# Reading a Nanobody Interface on a Putative M15 Peptidase

The target is a putative peptidase M15, possibly only one domain of the full protein. Enzymes of this family typically cut peptide bonds in bacterial cell walls. The binder is a nanobody, a single antibody domain that presents three variable loops on a conserved framework.

The site poses a mixed chemical problem. Part of it is a helix with a greasy patch right beside positively charged side chains. Another part is an aromatic edge, and the rest is loop with exposed backbone. A binder has to bury oily surface without stranding the charges next to it.

Target sequence: MTYFSDDELRCQCGCGELKFDDGVRAKLDELREQMGKPLPVTSGYRCPDHPIESRKESGPGAHSTGLAVDIGVQGKDAHRLVALAILSDCPRIGINQKGGARFIHLDWDYTRPGPTIWSY

Starting nanobody sequence: DVQLVESGGGLVQAGGSLGLSCAASGTLKDDSDMGWYRQAPGKQREMVATSDSKGTPIYADSAKGRFTISRDNAKNTVYLQMNSLKPEDTAVYYCNYWYLTEDDHPIQYWGQGTQVTVSS

Modelled complex:
Amino acid sequence: MTYFSDDELRCQCGCGELKFDDGVRAKLDELREQMGKPLPVTSGYRCPDHPIESRKESGPGAHSTGLAVDIGVQGKDAHRLVALAILSDCPRIGINQKGGARFIHLDWDYTRPGPTIWSY
Amino acid sequence: DVQLVESGGGLVQAGGSLGLSCAASGTLKDDSDMGWYRQAPGKQREMVATSDSKGTPIYADSAKGRFTISRDNAKNTVYLQMNSLKPEDTAVYYCNYWYLTEDDHPIQYWGQGTQVTVSS
């Protein structure tokens, strides 16, 4: 079953592009199934011209490869999502669980250092 | 943590003008970006304009020539002057504040939004 719409994964800069990896989408669908509840996407694909990506000195990041997603969860849901991501061999996990802008970053970009967990 | 307060929205006739402002407070970074996104009913949230800490703007194509973003760093406030408004500019306008961590990971904050309605 597909749980994540094209619209919520599409780049938000106005370009209309959606170069999100089909394999990663399938992995997200499995994580969603295991969670048993909605996973709010706060950011999916970001094109290289997206203001965030164009500002990066190291060049566009994992969101520009279509291999990354930010999920707006906190507390016990964040704890559970991280556990499920690790068990499914997600190689890269970013944790932002302080303040009001909480999310979990997941990416399957094997060209970057991993497996790893970092905090923001 | 960062808090954002938008103001300036409202109802305006086509061809009219509105100015939006957004004040940031809390634990702010010197090298941050501020901008405006909008979301019309049934549509994806999209960028309108952004400004880096030096005041360098990026505009969506739909905004070029009609909208002007400006920033007052002393007040931690970003402004959007919208001229020649059209009914298709009707949306909730969201203030966006973000910065990159030392590892080029974005941290984003969003305002609650202000409604702009352009009548024909």
């Amino acid at each position: 079953m597909t749980y994540f719409s094209d619209d919520e994964l599409r780049c938000q800069c106005g370009c209309g592009e959606l170069k999100f990896d089909d394999g990663v989408r399938a992995k997200l669908d499995e994580l969603r199934e295991q969670m048993g509840k909605p996973l709010p996407v706060t950011s999916g694909y970001r094109c290289p011209d997206h203001p965030i990506e164009s500002r990066k000195e190291s060049g566009p990041g994992a969101h520009s490869t279509g291999l990354a997603v930010d999920i707006g969860v906190q507390g016990k849901d964040a704890h559970r999502l991280v556990a499920l991501a690790i068990l499914s061999d997600c190689p890269r996990i970013g944790i932002n669980q302080k303040g009001g802008a909480r999310f979990i970053h997941l990416d399957w970009d094997y060209t970057r250092p991993g497996p790893t967990i970092w905090s923001y | 943590d960062v808090q954002l307060v938008e103001s300036g929205g409202g109802l305006v006739q086509a061809g009219g003008s509105l100015g939006l402002s957004c004040a940031a407070s809390g634990t702010l970074k010197d090298d941050s970006d501020m901008g405006w996104y909008r979301q019309a009913p049934g549509k994806q949230r999209e960028m309108v304009a952004t400004s880096d800490s030096k005041g360098t703007p990026i505009y969506a194509d739909s905004a070029k020539g009609r909208f002007t973003i400006s920033r007052d760093n002393a007040k931690n406030t970003v402004y959007l002057q919208m001229n020649s408004l059209k009914p298709e500019d009707t949306a909730v306008y969201y203030c966006n504040y973000w910065y990159l961590t030392e590892d080029d990971h974005p941290i984003q904050y969003w305002g609650q939004g202000t409604q702009v309605t352009v009548s024909s």

Residues are numbered sequentially along each chain. Everything below, structures and outcomes alike, is a structure prediction model's opinion of the interface; nothing was measured at the bench.

In the starting model, the binder's Asp31 and Asp33, in the first loop, formed salt bridges with the target's Arg55. Thr50 and Ile58, in the second loop, lay against the target's Pro51. The long third loop did most of the covering: Trp98 and Leu100 near the helix, His105 and Ile107 at the aromatic edge. From the framework, Gln44 and Met47 hydrogen-bonded to target backbone around Arg10 and Gln12. Each variant below carried one mutation and was compared with the reference, meaning the best design so far.

## The first loop and the third loop's two ends

The first variant was S32A. Ser32 sits between the two aspartates of the first loop and came only marginally near the target's Arg55. Affinity class for S32A: predicted unaltered, so the reference stayed as it was. Ala32 made no lasting contact with the target. The likely reason is that the serine hydroxyl had little to do there.

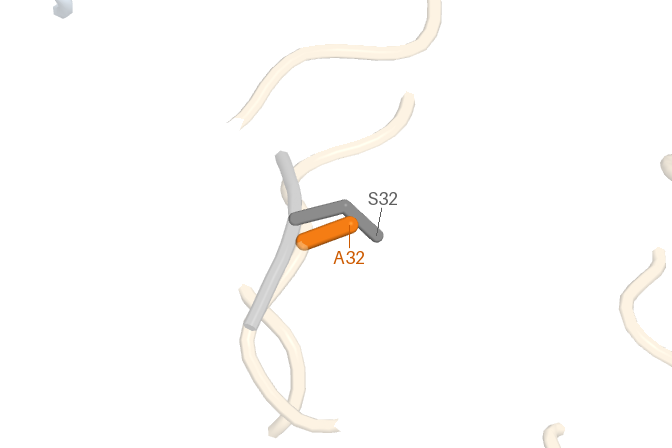
Close-up of S32A, with the old side chain in gray and the new one in orange; no target residue is close enough to be drawn. Each close-up shows one of several predicted models, with close polar atoms joined by dashes; the text counts only contacts that most of the models share.

Next came Y109W, at the far end of the third loop, where Tyr109 rested on the target's Ala101. For the binder carrying Y109W, the association with the target was predicted to be on par with the reference, which was kept. Trp109 had no steady contact, and the binder's Asp1 lost its hydrogen bond to the backbone of Gly100. Perhaps this edge contributes little, since losing both contacts left the prediction level.

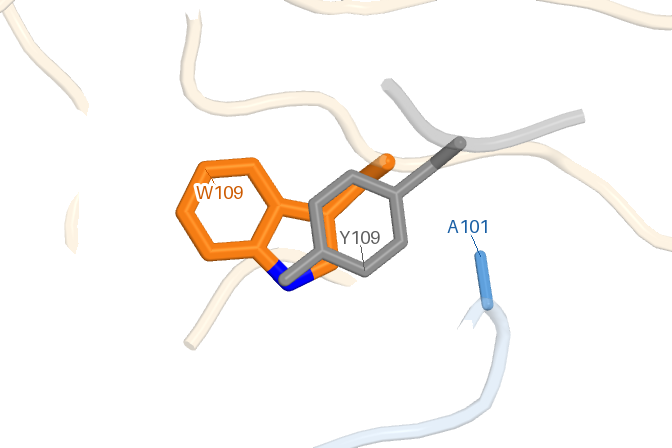
Close-up of Y109W, with the target's Ala101.

W98F changed the start of the third loop. Trp98 packed against the target's Pro51, Ile52 and Arg55. With W98F in place, the binder was predicted to outbind the reference, and the mutation was carried forward. Phe98 kept all three contacts, while Asp1 lost its contacts with Gly99 and Gly100, and Tyr109 lost Ala101. The contact list therefore doesn't explain the gain; a smaller aromatic ring may simply fit better.

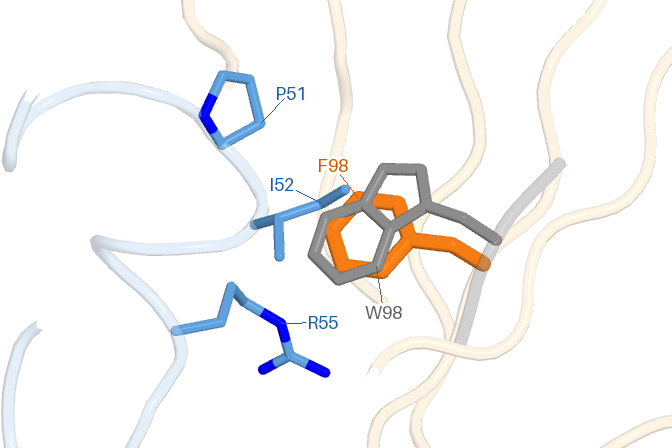
Close-up of W98F, with the target's Pro51, Ile52 and Arg55.

## The second loop and the greasy heart of the third

I58R was tried on the reference that now held Phe98. Ile58, in the second loop, packed on the target's Pro51. Once I58R was introduced, the binder was predicted to be neither tighter nor weaker, and Ile58 was retained. Arg58 still packed on Pro51, and its side chain added a hydrogen bond to the backbone of Asp49. That new polar contact may have offset the loss of a greasy side chain.

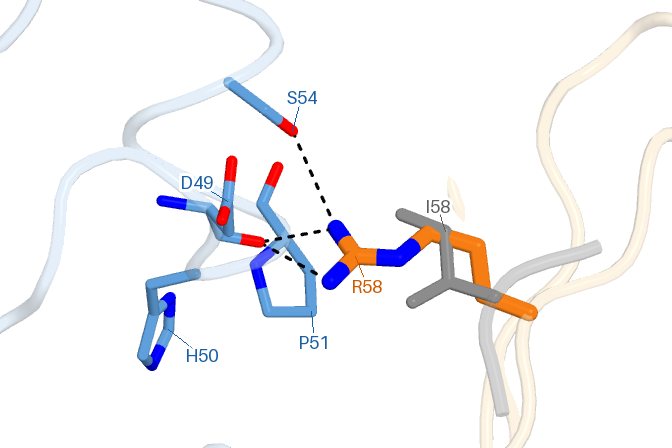
Close-up of I58R, with the target's Asp49, His50, Pro51 and Ser54.

I107P returned to the third loop, where Ile107 packed on the target's Tyr120. Against the reference, the I107P variant was predicted to lose on affinity, and by a wide margin, so it was dropped. The model could not settle on a trustworthy placement for it, which leaves no contacts to interpret. Proline's rigid ring probably restricts the loop's backbone here.

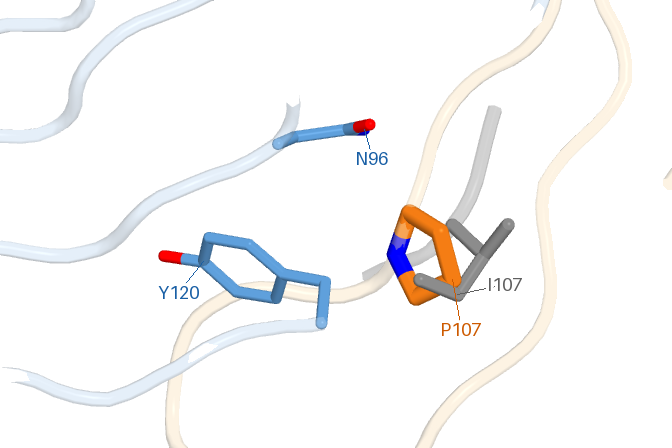
Close-up of I107P, with the target's Asn96 and Tyr120.

F98I replaced the aromatic ring at position 98, which lay over Pro51, Ile52 and Arg55, with a branched aliphatic chain. F98I is worth a look, because it was predicted to impair binding to the target severely. Phe98 stayed. Again the model gave no reliable pose. Isoleucine is greasy too, so the missing property may be the flat aromatic ring.

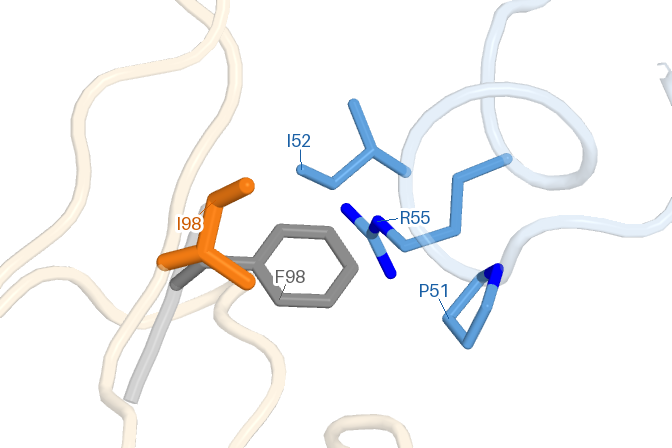
Close-up of F98I, with the target's Pro51, Ile52 and Arg55.

F98L tested the same position and the same three target contacts with a differently branched aliphatic side chain. Affinity class for F98L: predicted heavily compromised, and the reference was unchanged. This complex, too, lacked a dependable model. Like isoleucine, leucine has no aromatic ring, which fits the same inference.

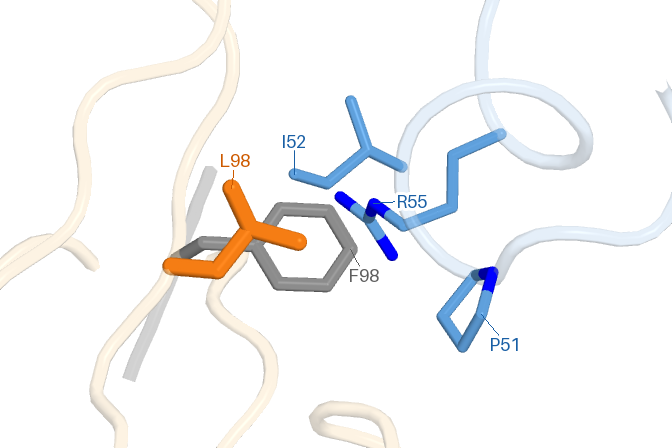
Close-up of F98L, with the target's Pro51, Ile52 and Arg55.

## Around Arg55 and along the third loop's tip

S32D placed a third acid between Asp31 and Asp33, at a serine that came only marginally near the target's Arg55. For the binder carrying S32D, the association was predicted to be on par with the reference, and Ser32 was kept. Asp32 found no steady partner on the target, and Ile58 lost its packing on Pro51. Arg55 was already paired with two aspartates, so a further negative charge probably had little left to satisfy.

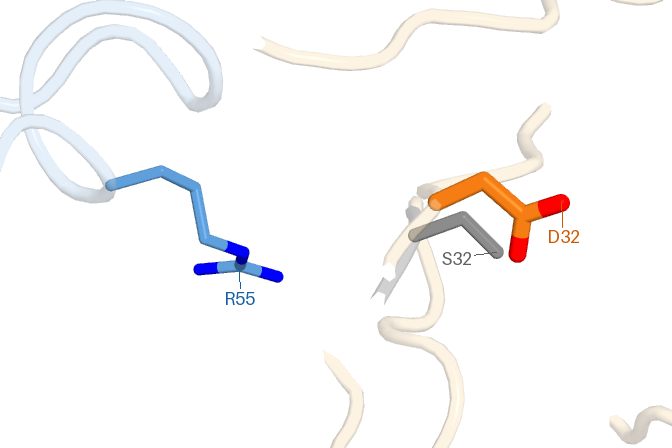
Close-up of S32D, with the target's Arg55.

P106A addressed the tip of the third loop, where Pro106 packed on the target's Ile52. With P106A in place, the binder was predicted to outbind the reference, and Ala106 was carried forward alongside Phe98. Ala106 still touched Ile52. Elsewhere, Asp1 regained its contacts with Gly99 and the backbone of Gly100, and the binder's Tyr37 packed on Gln12. A small side chain without proline's ring may let the loop settle more comfortably.

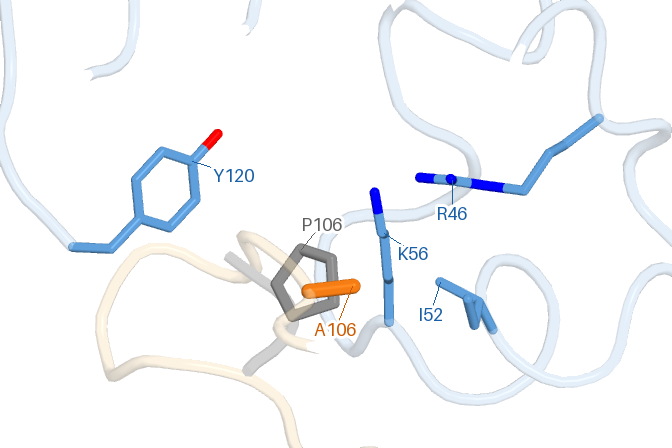
Close-up of P106A, with the target's Arg46, Ile52, Lys56 and Tyr120.

I107L came next door. In this reference, Ile107 packed on the target's Phe103 and Tyr120. Once I107L was introduced, the binder was predicted to be tighter, and Leu107 joined the reference. It kept both aromatic contacts and added packing on Asn96. The same greasy content in a different branching pattern probably reaches a little more of the surface.

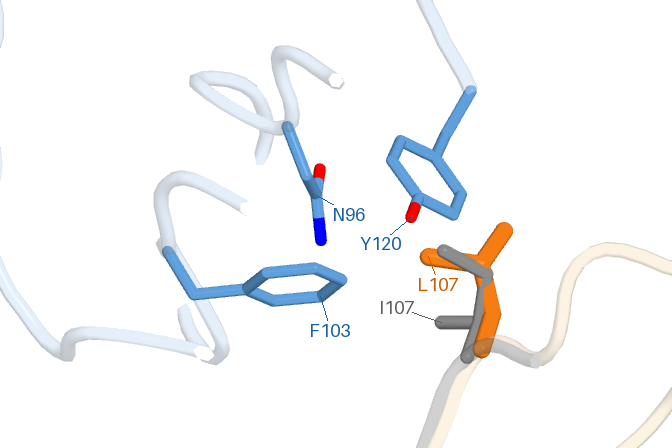
Close-up of I107L, with the target's Asn96, Phe103 and Tyr120.

## The second loop over Pro51

I58R was tested again, now with Phe98, Ala106 and Leu107 in the background. Ile58 still packed on the target's Pro51. Against the reference, the I58R variant was predicted to tie on affinity, so Ile58 remained. Arg58 packed on Pro51 and hydrogen-bonded to the Asp49 backbone, this time also to Ser54, while the binder's Gln108 lost its packing on Ile52. As before, polar gains may have balanced what was given up.

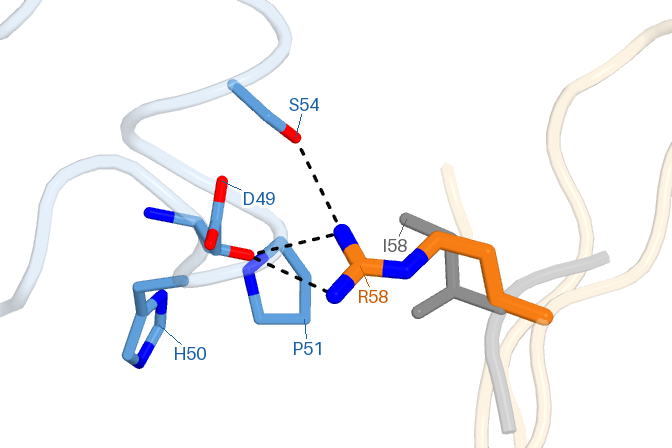
Close-up of the second I58R variant, with the target's Asp49, His50, Pro51 and Ser54.

T50V modified the other second-loop residue on Pro51. Thr50 packed there through a small, branched side chain. T50V is worth a look, because it was predicted not to move binding to the target; the reference kept its threonine. Val50 made the same contact. The two side chains are nearly the same size, so the hydroxyl probably matters little here.

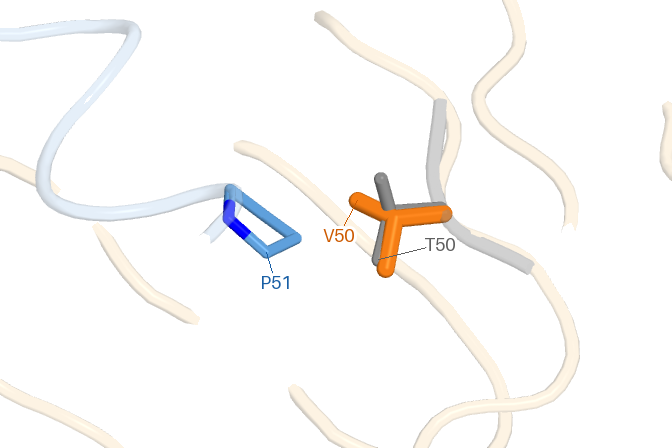
Close-up of T50V, with the target's Pro51.

## The third loop, from Leu100 to Leu107

L107Y put a large phenol where Leu107 packed on the target's Asn96, Phe103 and Tyr120. Affinity class for L107Y: predicted strongly compromised, and the mutation was discarded. Tyr107 packed only on Tyr120, though its side chain gained hydrogen bonds to the backbone of Ser119 and Tyr120. Asp1 also lost its bond to Gly100, and Ile58 its contact with Pro51. The added bulk is a likely culprit, and the new hydrogen bonds did not make up for it.

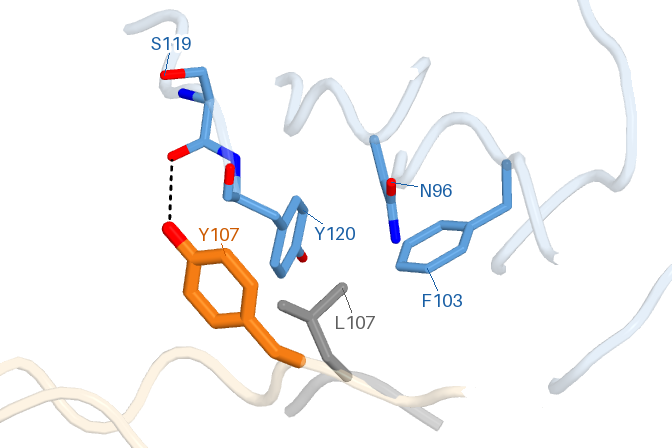
Close-up of L107Y, with the target's Asn96, Phe103, Ser119 and Tyr120.

A106T enlarged the small residue that packed on the target's Ile52. For the binder carrying A106T, the association was predicted to be disfavored relative to the reference, so Ala106 stayed. Thr106 still packed on Ile52, and no listed contact accounts for the drop. Extra size at a tight spot is a reasonable guess.

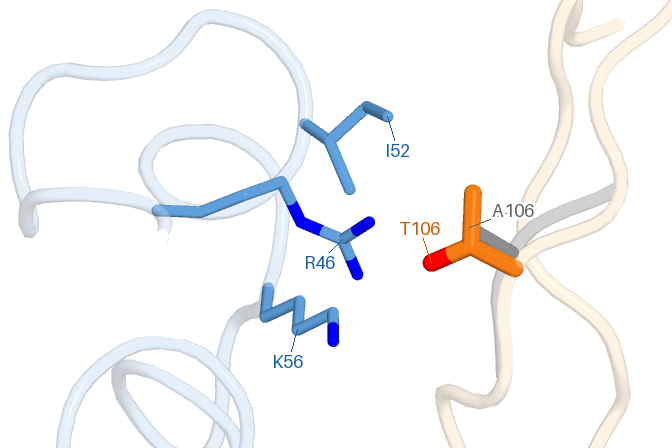
Close-up of A106T, with the target's Arg46, Ile52 and Lys56.

L100H exchanged a greasy residue for a polar one. Leu100 packed across the target's Arg55 and Lys56. With L100H in place, the binder was predicted to underperform the reference, which was retained. His100 kept both contacts, added Ile52, and hydrogen-bonded through its side chain to the Ile52 backbone. Around it, the binder's Asp52 gained a salt bridge with Arg55 and Thr56 a backbone hydrogen bond to it, but Asp31 lost its salt bridge, Phe98 its packing on Arg55, and Asp104 its backbone hydrogen bond to Lys56. Histidine can itself carry positive charge, which may sit poorly beside two basic residues.

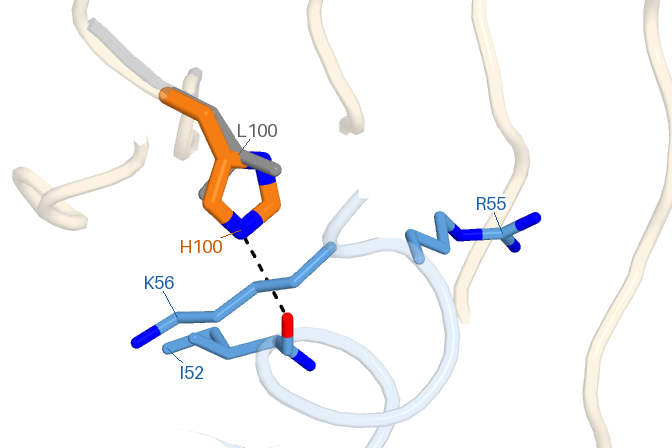
Close-up of L100H, with the target's Ile52, Arg55 and Lys56.

L107V trimmed the leucine that packed on Asn96, Phe103 and Tyr120. Once L107V was introduced, the binder was predicted to be neither tighter nor weaker, and Leu107 was kept. Val107 touched only Tyr120. Losing Asn96 and Phe103 therefore cannot by itself explain the steep fall seen with tyrosine; a compact, greasy side chain may be the more important feature.

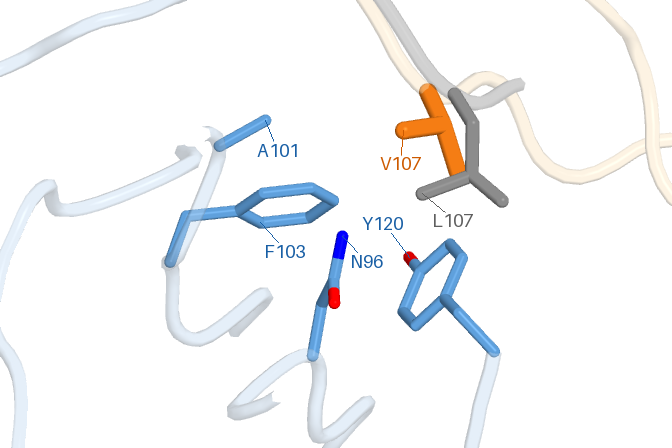
Close-up of L107V, with the target's Asn96, Ala101, Phe103 and Tyr120.

## The first loop's acid and the third loop's tip

D33Y removed one of the two acids facing the target's Arg55, where Asp33 both packed and formed a salt bridge. Against the reference, the D33Y variant was predicted to lose on affinity, so Asp33 stayed. Tyr33 still packed on Arg55 but could not supply a negative charge. Asp31 lost its salt bridge as well, and Phe98 its contact with Arg55, while Thr50 gained a hydrogen bond to Arg55 and Ile58 packed on it. Losing the charge pairing is the plainest explanation.

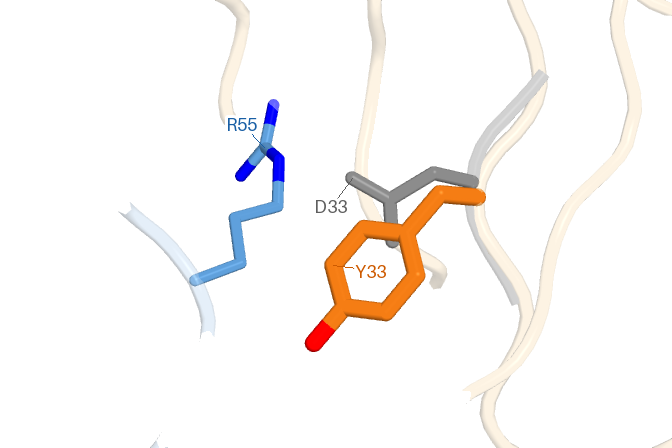
Close-up of D33Y, with the target's Arg55.

A106Y placed a big aromatic side chain where Ala106 packed on the target's Ile52. A106Y is worth a look, because it was predicted to impair binding to the target drastically, and it was set aside. No credible arrangement of the complex emerged, so contacts offer no guidance. Tyrosine is probably far too large for this position.

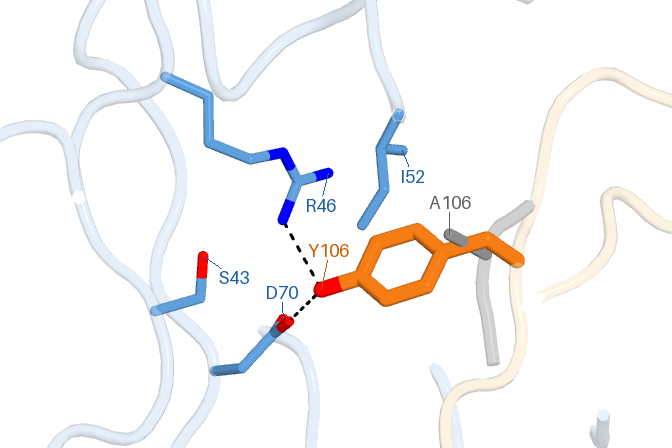
Close-up of A106Y, with the target's Ser43, Arg46, Ile52 and Asp70.

A106P put proline back at position 106 with Phe98 and Leu107 present. Ala106 packed on the target's Ile52. Affinity class for A106P: predicted compromised, so alanine held its place. Pro106 still packed on Ile52, but the neighboring Asp104 lost its backbone hydrogen bond to Lys56. Proline's bulkier, rigid ring may disturb the loop, consistent with the earlier exchange in the other direction.

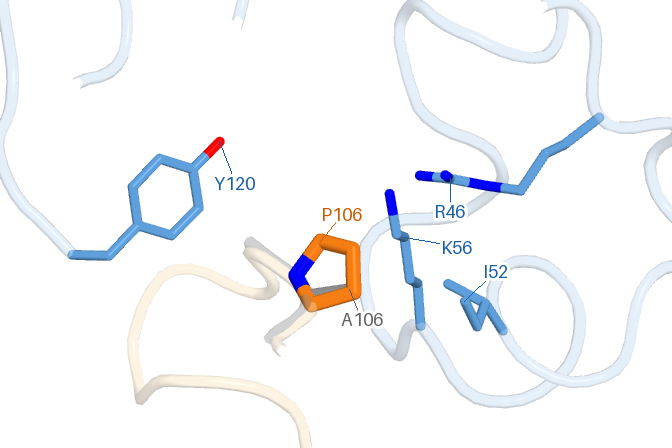
Close-up of A106P, with the target's Arg46, Ile52, Lys56 and Tyr120.

## The assembled interface

The best design carried W98F, P106A and I107L. It was predicted to bind far better than the starting nanobody, and its modelled interface was a confident one.

Best design sequence: DVQLVESGGGLVQAGGSLGLSCAASGTLKDDSDMGWYRQAPGKQREMVATSDSKGTPIYADSAKGRFTISRDNAKNTVYLQMNSLKPEDTAVYYCNYFYLTEDDHALQYWGQGTQVTVSS

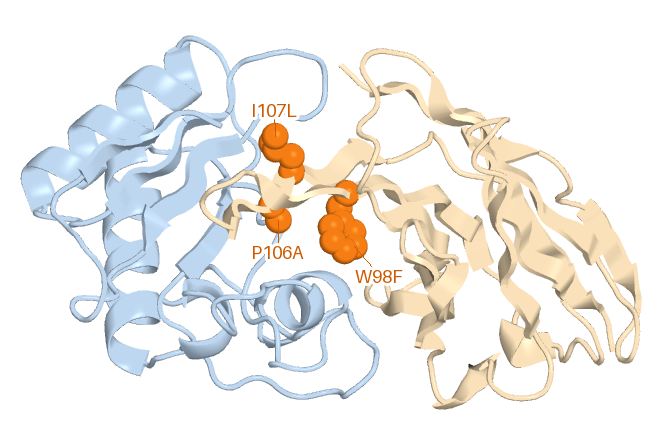
The whole complex of the best design, with the target in pale blue, the binder in pale orange, and the side chains that differ from the start as orange spheres.

## What this target wants from a binder

The predictions favor a binder whose third loop covers the helix around Pro51, Ile52 and Arg55 with an aromatic side chain at position 98. Phenylalanine was preferred to tryptophan, and isoleucine and leucine fared very badly. At position 106, beside Ile52, they favor alanine; threonine and proline were weaker, and tyrosine much weaker still. Position 107, facing the aromatic edge, suits a compact greasy residue. Leucine was preferred to isoleucine, valine matched leucine, and proline and tyrosine are best avoided.

Near the target's basic residues, the predictions favor keeping Asp33 for Arg55 and the greasy Leu100 over Arg55 and Lys56, though each rests on a single substitution. Asp31 also pairs with Arg55 but was never varied. A further acid at position 32 added nothing.

Positions 32, 50, 58 and 109 tolerated the changes tried, so they may offer freedom to tune other properties. The broader lesson is that counting contacts is not enough: tyrosine at 107 and histidine at 100 both gained hydrogen bonds and were still predicted to bind less well. Here, fit and charge match appear to matter more.